Student: The target is the bacteriophage SP-beta YorD domain-containing protein from Deinococcus soli: MTRYPLVDLVAALAHLHPAADNYRDYRVATDHLAVDGWIDHWDLPVAPPTPGEVAAAAQAARALEPLRQDLRDTQAMLDDRYRLYNRANASGNTAAAAEIQTEITDLLDYMKELRNAPNPA

The starting design is a 75-residue minibinder: SEEIDLPKLKVSAKLEEVLKILSEVLTKYGEAIIFVSASEEENSFIIEVKEKGQEIGEELSRALAKLGPVYEEVN

Here is the predicted structure of the unmutated complex.
Amino acid sequence: MTRYPLVDLVAALAHLHPAADNYRDYRVATDHLAVDGWIDHWDLPVAPPTPGEVAAAAQAARALEPLRQDLRDTQAMLDDRYRLYNRANASGNTAAAAEIQTEITDLLDYMKELRNAPNPA
Amino acid sequence: SEEIDLPKLKVSAKLEEVLKILSEVLTKYGEAIIFVSASEEENSFIIEVKEKGQEIGEELSRALAKLGPVYEEVN
Repeated sequence: MTRYPLVDLVAALAHLHPAADNYRDYRVATDHLAVDGWIDHWDLPVAPPTPGEVAAAAQAARALEPLRQDLRDTQAMLDDRYRLYNRANASGNTAAAAEIQTEITDLLDYMKELRNAPNPA
Repeated sequence: SEEIDLPKLKVSAKLEEVLKILSEVLTKYGEAIIFVSASEEENSFIIEVKEKGQEIGEELSRALAKLGPVYEEVN
């Protein structure tokens, strides 16, 4: 059973198979140390990646980490704006609600741009 | 069985930070087998152990909350 650094294996498989169900189509298992991982289950019509493919995909995923962080940060801002929008509506503050809606639209557009940047698949 | 069908936990955080917390929590429990995955926006994992899975899952959820909201996906 081939063992990989856990962070590398998880990142590589998410990068190579972003549409796959990451429990039913494949599973990455680890133990109580959570340092190494291995492929516990593979039910995709293509072969599991070779060690070289895992290393290359992990490196590619690492290069995309700034983009992934930007997506996470933007989603957090969006979640916060939805909360503020709900509060403005509940208080009848239509001017604030309209301003927040504009911010929400801008954040959604930005997320769309981030997802259309160099394709992580 | 409920012990086999443990909840899937999801958190939106940097994978390395998630795994660091995972290691810190799991070390307390000796032998455990955990399934870990990531997506573009989220990291998720399913805790599958024969015993103490519910206890481990609850502790992980509390620890991971330091990184952001933790969501539990049920059956």

How does it sit?

Tutor: Its second strand pairs with a target strand, Ile34 and Val36 making backbone hydrogen bonds with target Thr30 and Val28. Binder Ile33 rests on target Trp38, while Leu15 and Leu19, in the binder's first helix, cover target Leu6, Val7 and Val10. All the structures and binding outcomes here are computed, not measured.

Student: The first mutant has p.Lys8Ile and p.Ala13Ser, both in a binder loop. Lys8 has no steady contact, and Ala13 grazes target Arg72. Is predicted binding worse than at the start?

Tutor: Yes, worse, and no reliable pose emerges. Such sparse original contacts don't explain why. The start remains our working design.

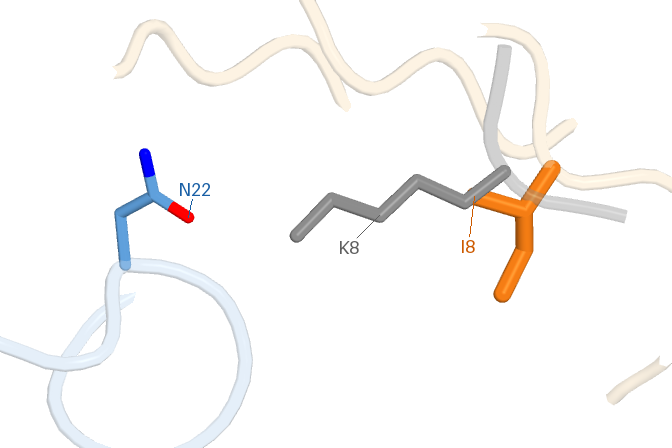
The p.Lys8Ile edit with target Asn22; in close-ups, old side chains are gray, new ones orange and target residues blue. In every panel, a dashed line is a polar contact in that particular model; the text counts only contacts that most of the models share.

Student: Next come p.Phe35Tyr and p.Glu41Asp. Strand residue Phe35 lies against target Tyr23, Arg27, Ala29 and Asp40; loop residue Glu41 has no stable partner. How would you classify the effect on binding?

Tutor: Predicted to increase, so both edits enter the working design. Tyr35 keeps that packing and adds a hydrogen bond to target Asp40, while Asp41 stays free. The hydroxyl may outweigh hydrogen bonds lost to target His32 and Tyr23, though neither edit is tested alone.

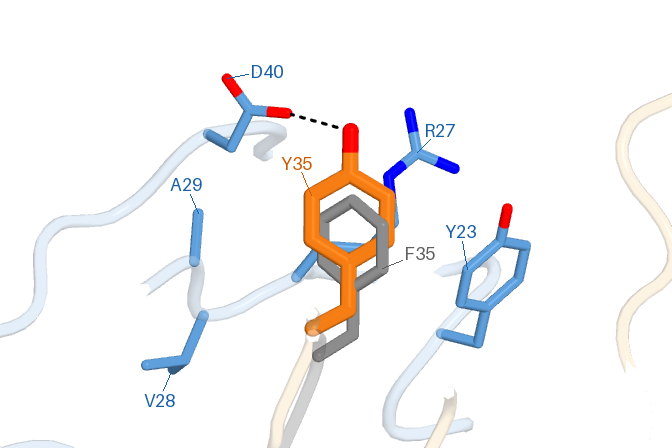
The p.Phe35Tyr edit with target Tyr23, Arg27, Ala29 and Asp40.

Student: Gly30 and Ile34 hydrogen-bond through their backbones to target His32 and Thr30, respectively. Would p.Gly30Leu with p.Ile34Glu compromise the hold?

Tutor: Yes, severely, according to the prediction, which finds no dependable pose. Leucine may not suit a loop shaped around glycine, and glutamate favors strands less than isoleucine does.

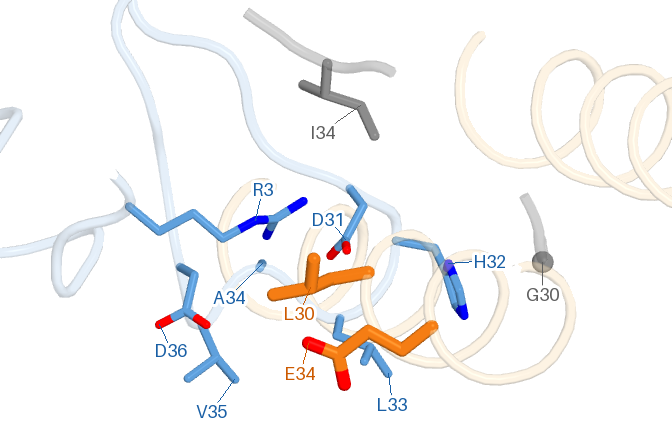
The p.Ile34Glu and p.Gly30Leu edits, laid onto the earlier pose, with target Asp31, His32 and Ala34.

Student: Where does p.Ala13Arg with p.Leu26Phe stand? Ala13 skims target Arg72, and Leu26, in the helix, leans on target His32.

Tutor: Far behind the working design in predicted binding, with its placement uncertain. Arginine might repel target Arg72, or the larger ring might crowd His32.

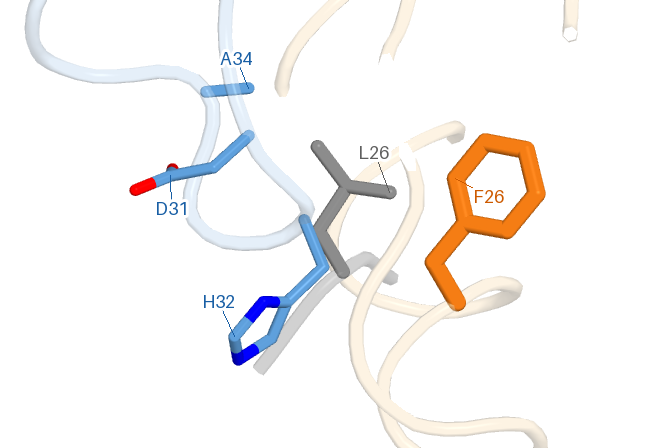
The p.Leu26Phe edit with target Asp31, His32 and Ala34.

Student: Could p.Glu31Tyr with p.Glu40Phe tighten the hold? In the binder's loops, Glu31 brushes target His32, while Glu40 contacts target Ala14, hydrogen-bonds to His15 and forms a salt bridge with Arg68.

Tutor: No, a looser hold is expected. Tyr31 remains marginal. Phe40 still lies against target Ala14 and Arg68, but the salt bridge and hydrogen bonds vanish, plausibly the greater cost.

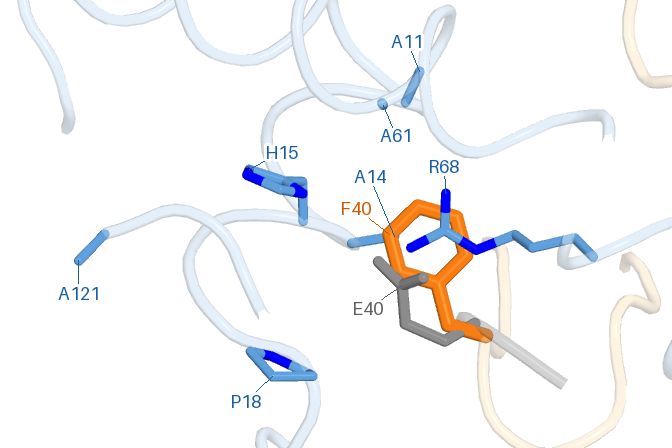
The p.Glu40Phe edit with target Ala14, His15 and Arg68.

Student: Now p.Glu31Asp with p.Asn43Leu. Glu31 hardly reaches target His32, and Asn43, in the third strand, has no lasting contact. Is this mutant worse at binding?

Tutor: No, it's predicted to be better, and becomes the working design. Neither new residue gains a contact, but the pose shifts. Binder Ser23 and Ala32 gain hydrogen bonds to target His32's backbone, and Leu19 trades target Val7 for Ala34. Binder Lys14 leaves target Glu65, and Tyr35 leaves Tyr23. Any benefit seems indirect.

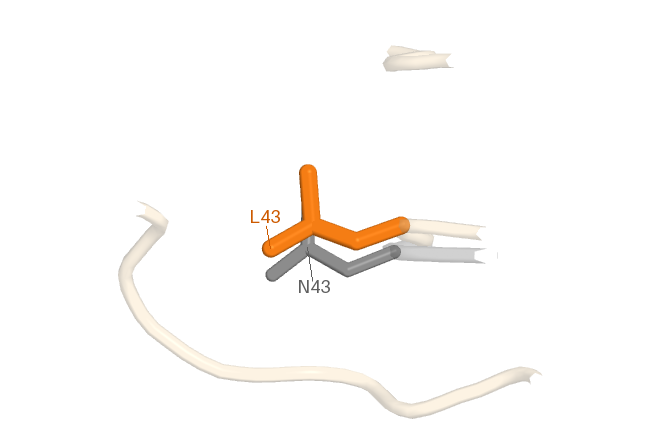
The p.Asn43Leu edit, with the old binder laid onto the new pose and no target residue close enough to draw.

Student: Ile33 sits on target Trp38, and Ile34 both touches and backbone-pairs with target Thr30. How would you classify p.Ile33Glu with p.Ile34Arg?

Tutor: A large decrease in predicted binding, without a trustworthy pose. Charged side chains probably suit these packing positions poorly.

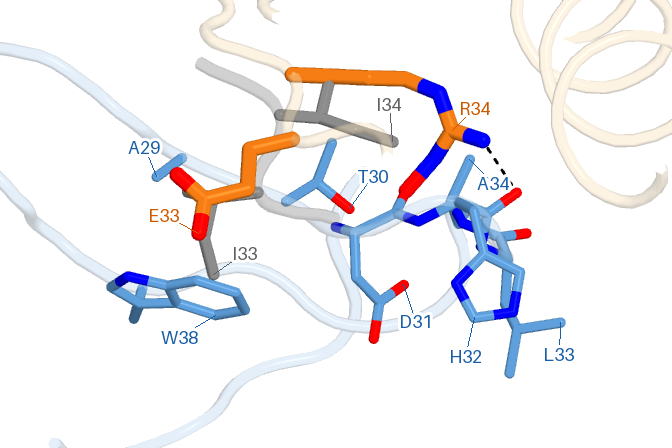
The p.Ile34Arg and p.Ile33Glu edits with target Thr30 and Trp38.

Student: Loop residue Val11 makes no consistent target contact. Would p.Val11Pro alone compromise the hold?

Tutor: Unlikely; the modelled hold tightens, and we carry it forward. Pro11's backbone accepts a hydrogen bond from target Arg72. Binder Ser12 now rests on Arg72 and hydrogen-bonds to target Gln69, and binder Ala38 bonds to target Asn22, although Leu15 leaves target Val7. Proline restricts the backbone, perhaps setting the loop in a useful shape.

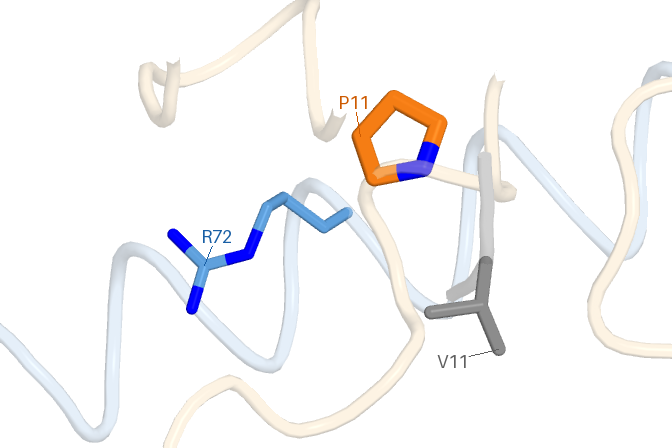
The p.Val11Pro edit with target Arg72, the old binder laid onto the new pose.

Student: Where does p.Asp31Ser with p.Glu73Leu stand? Asp31 grazes target His32, and loop residue Glu73 forms a salt bridge with target Arg83.

Tutor: Behind the working design, the prediction says. Ser31 stays peripheral, Leu73 finds no partner, and binder Pro11 and Ser12 lose their contacts. Removing the charge pair is a plausible cause.

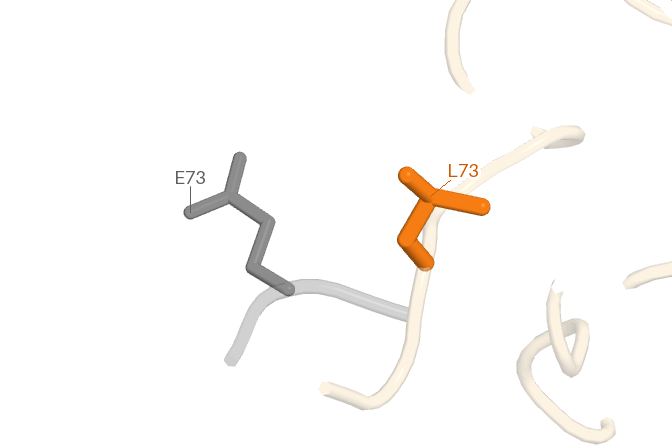
The p.Glu73Leu edit, with the old binder laid onto the new pose and no target residue within drawing range.

Student: Could p.Pro11Gln with p.Ile34Asn grip more tightly? Pro11 bonds to target Arg72, and Ile34 pairs with and touches target Thr30.

Tutor: No, the predicted hold is far looser. Asn34 keeps the pairing and adds a hydrogen bond to target Asp31's backbone. However, Gln11 only skims Arg72, Ser12 lets go, and Ile33 leaves target Trp38. A floppier loop and a weaker strand former could both contribute.

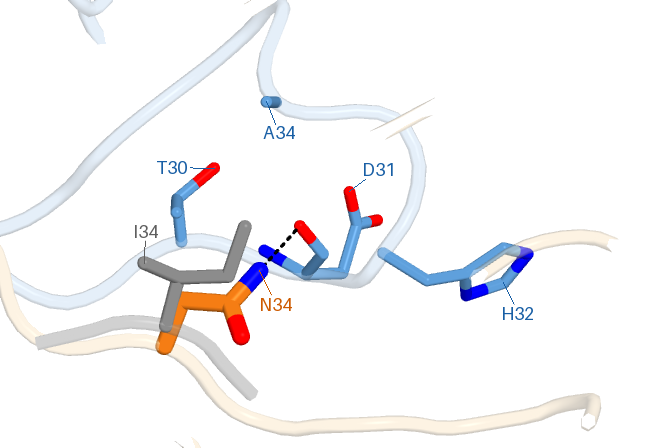
The p.Ile34Asn edit with target Thr30, Asp31 and His32.

Student: Take p.Pro11Leu with p.Glu73Gln, replacing the partners of target Arg72 and Arg83. Is binding worse?

Tutor: Yes, it's computed to be worse. Leu11 scarcely reaches Arg72, Ser12 loses its contacts, and Gln73 doesn't engage Arg83. Glutamine resembles glutamate in shape, so charge may matter there, though losing proline could also account for the result.

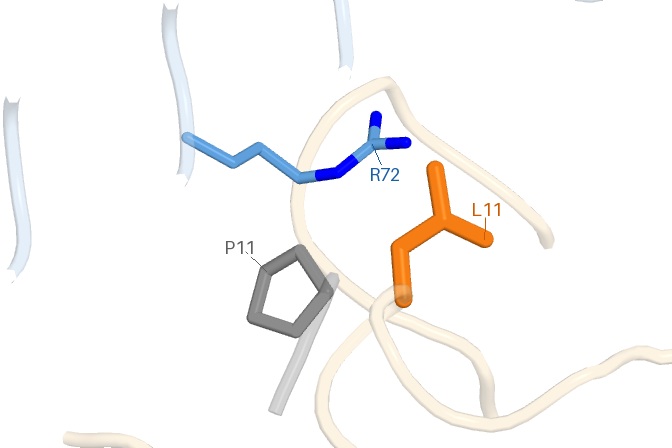
The p.Pro11Leu edit with target Arg72.

Student: How would you classify p.Asp31Gln with p.Ser39Glu? Asp31 brushes target His32; Ser39, ending the second strand, lightly touches target Ala14, Asn22 and Arg72.

Tutor: Predicted binding decreases. Gln31 settles against target His32 and Glu39 against Asn22, but Glu39 also approaches target Asp21, suggesting repulsion. The Pro11 and Ser12 contacts disappear too.

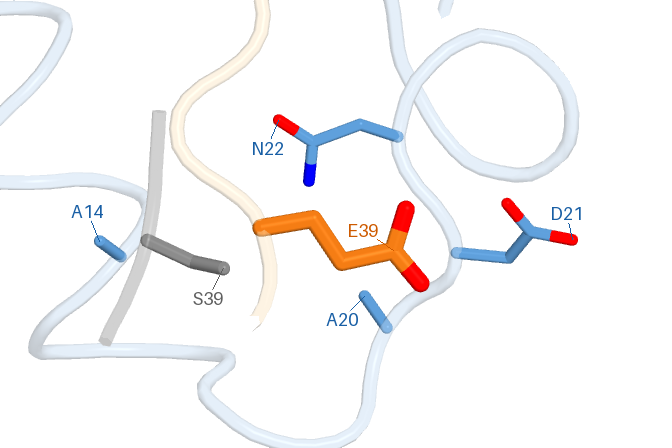
The p.Ser39Glu edit with target Ala14, Asp21 and Asn22.

Student: Ala13 now lacks a steady contact, and strand residue Glu42 just reaches target Asn22. Would p.Ala13Ser with p.Glu42Lys compromise the hold?

Tutor: Yes, a weaker hold is predicted. Neither replacement engages the target, and Pro11 and Ser12 detach. Both mutants containing Ser13 fall behind, hinting at an effect on the loop, but each carries another edit.

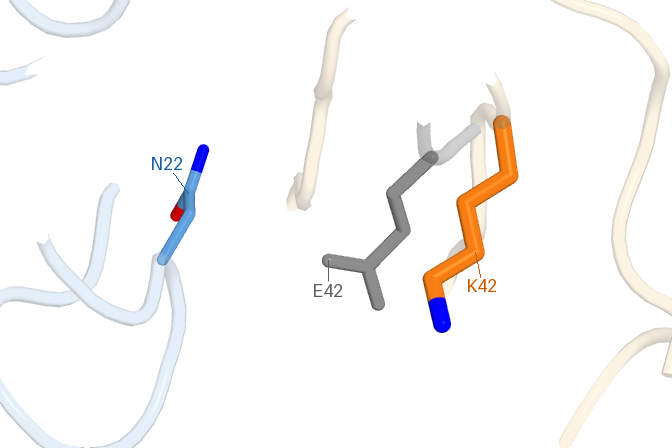
The p.Glu42Lys edit with target Asn22.

Student: Tyr35 currently covers target Arg27, Ala29 and Asp40, while binder Glu40 forms its salt bridge with target Arg72. Where does p.Tyr35Glu with p.Glu40Lys stand?

Tutor: Behind the working design in modelled binding. Glu35 gives up the ring's packing and sits near negatively charged target Asp40. Lys40 barely meets Arg72, and Val36 comes off target Val10. Both new charges appear mismatched to their neighbors.

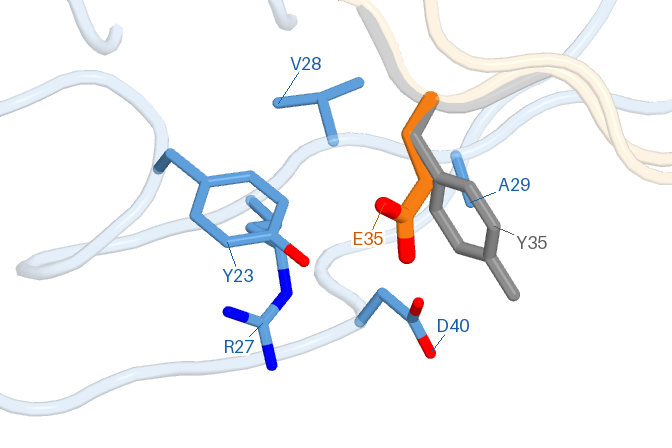
The p.Tyr35Glu edit with target Arg27, Ala29 and Asp40.

Student: Could p.Ile33Ser with p.Ser39Trp strengthen the hold? Ile33 rests on target Trp38, and Ser39 skirts target Ala14, Asn22 and Arg72.

Tutor: No, it's expected to be much looser. Ser33 loses Trp38 and only brushes target Thr30. Trp39 reaches target Ala20 and Asp21, but binder Ser12, Tyr35 and Glu40 each lose packing. New bulk at the edge seemingly cannot replace the hydrophobic contact.

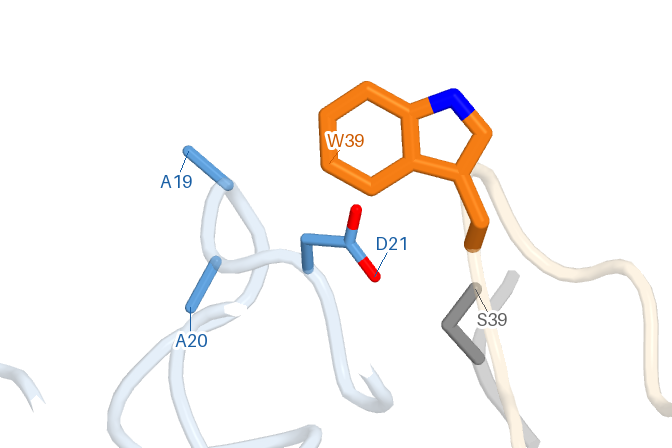
The p.Ser39Trp edit with target Ala20 and Asp21, the old binder laid onto the new pose.

Student: Asp31 lightly touches target His32; Val36 sits on target Val10 and pairs with Val28. Does p.Asp31Thr with p.Val36Leu bind worse?

Tutor: Yes, far worse in the prediction. Thr31 presses on His32, and Leu36 keeps its contacts while adding packing on Val28, yet Pro11 and Ser12 disengage. The longer leucine may nudge the binder out of position, though the contacts don't explain so large a drop.

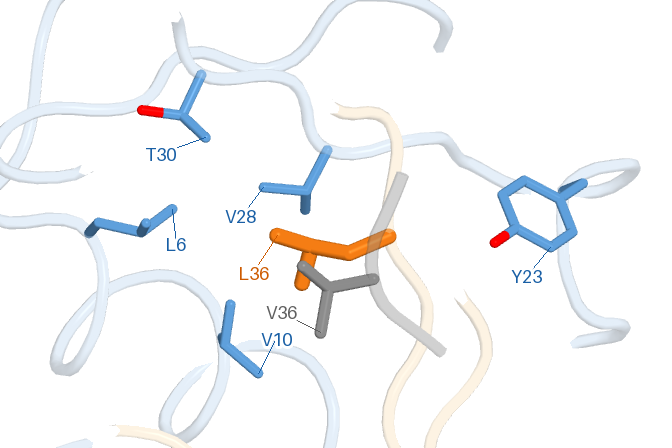
The p.Val36Leu edit with target Leu6, Val10 and Val28.

Student: How would you classify p.Leu19Ile with p.Ile34Tyr? Leu19 spans target Leu6 and Ala34, and Ile34 lies paired against target Thr30.

Tutor: A sharp decrease in predicted binding. Ile19 keeps only Leu6, while Tyr34 retains the pairing and spreads onto target Asp31 and Ala34. Binder Ser23 stops packing against target Leu33, so the ring may be displacing the helix.

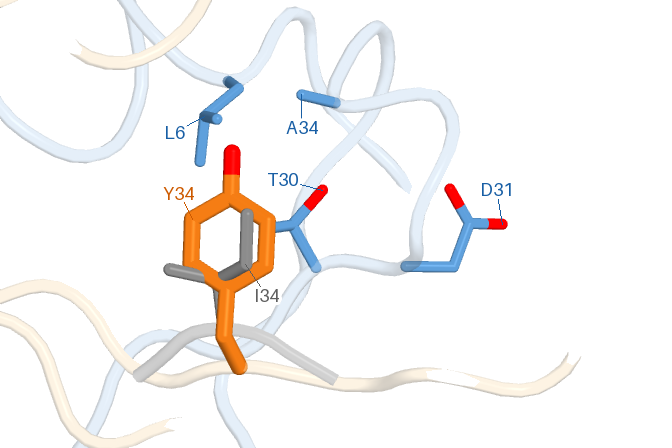
The p.Ile34Tyr edit with target Leu6, Thr30, Asp31 and Ala34.

Student: Which design comes out best overall?

Tutor: The one carrying p.Val11Pro, p.Glu31Asp, p.Phe35Tyr, p.Glu41Asp and p.Asn43Leu. It is predicted to bind far better than the start, with a confidently modelled interface: SEEIDLPKLKPSAKLEEVLKILSEVLTKYGDAIIYVSASEDELSFIIEVKEKGQEIGEELSRALAKLGPVYEEVN

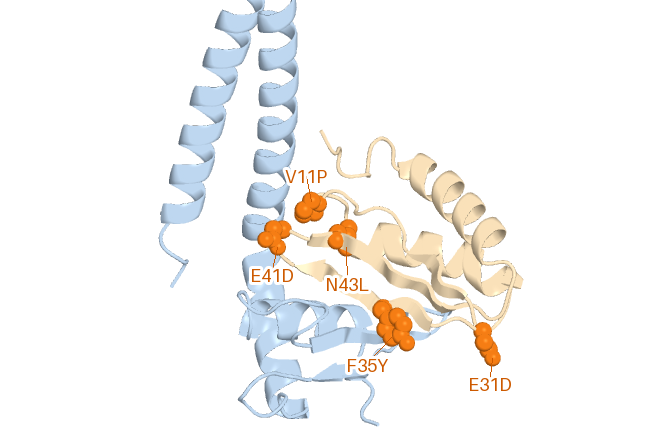
The final complex, with the target pale blue, the binder pale orange and side chains that differ from the start as orange spheres.

Student: What does this target want from a binder?

Tutor: The predictions favor a strand paired with target Val28 and Thr30, carrying compact, branched hydrophobic residues: Ile33 on target Trp38, Ile34 on Thr30 and Val36 on Val10. Position 35 suits an aromatic ring over target Arg27, Ala29 and Asp40, although tyrosine's extra hydrogen bond doesn't persist. From the binder's helix, Leu15 and Leu19 cover target Val10, Leu6 and Ala34, while Ser23 bonds to the backbone of target His32 and Leu33.

Around that core, they favor Pro11, the only edit tested alone, with Ser12 beside target Gln69 and Arg72. Acidic side chains at binder positions 40 and 73 complement target Arg72 and Arg83.

Since the other edits come in pairs, the cautions are tentative. Avoid polar replacements at binder positions 33 and 34, extra bulk at 34, 36 and 39, and negative charges near target Asp21 or Asp40. Extra local contact does not ensure better predicted binding, particularly when the Pro11 loop loses its hold.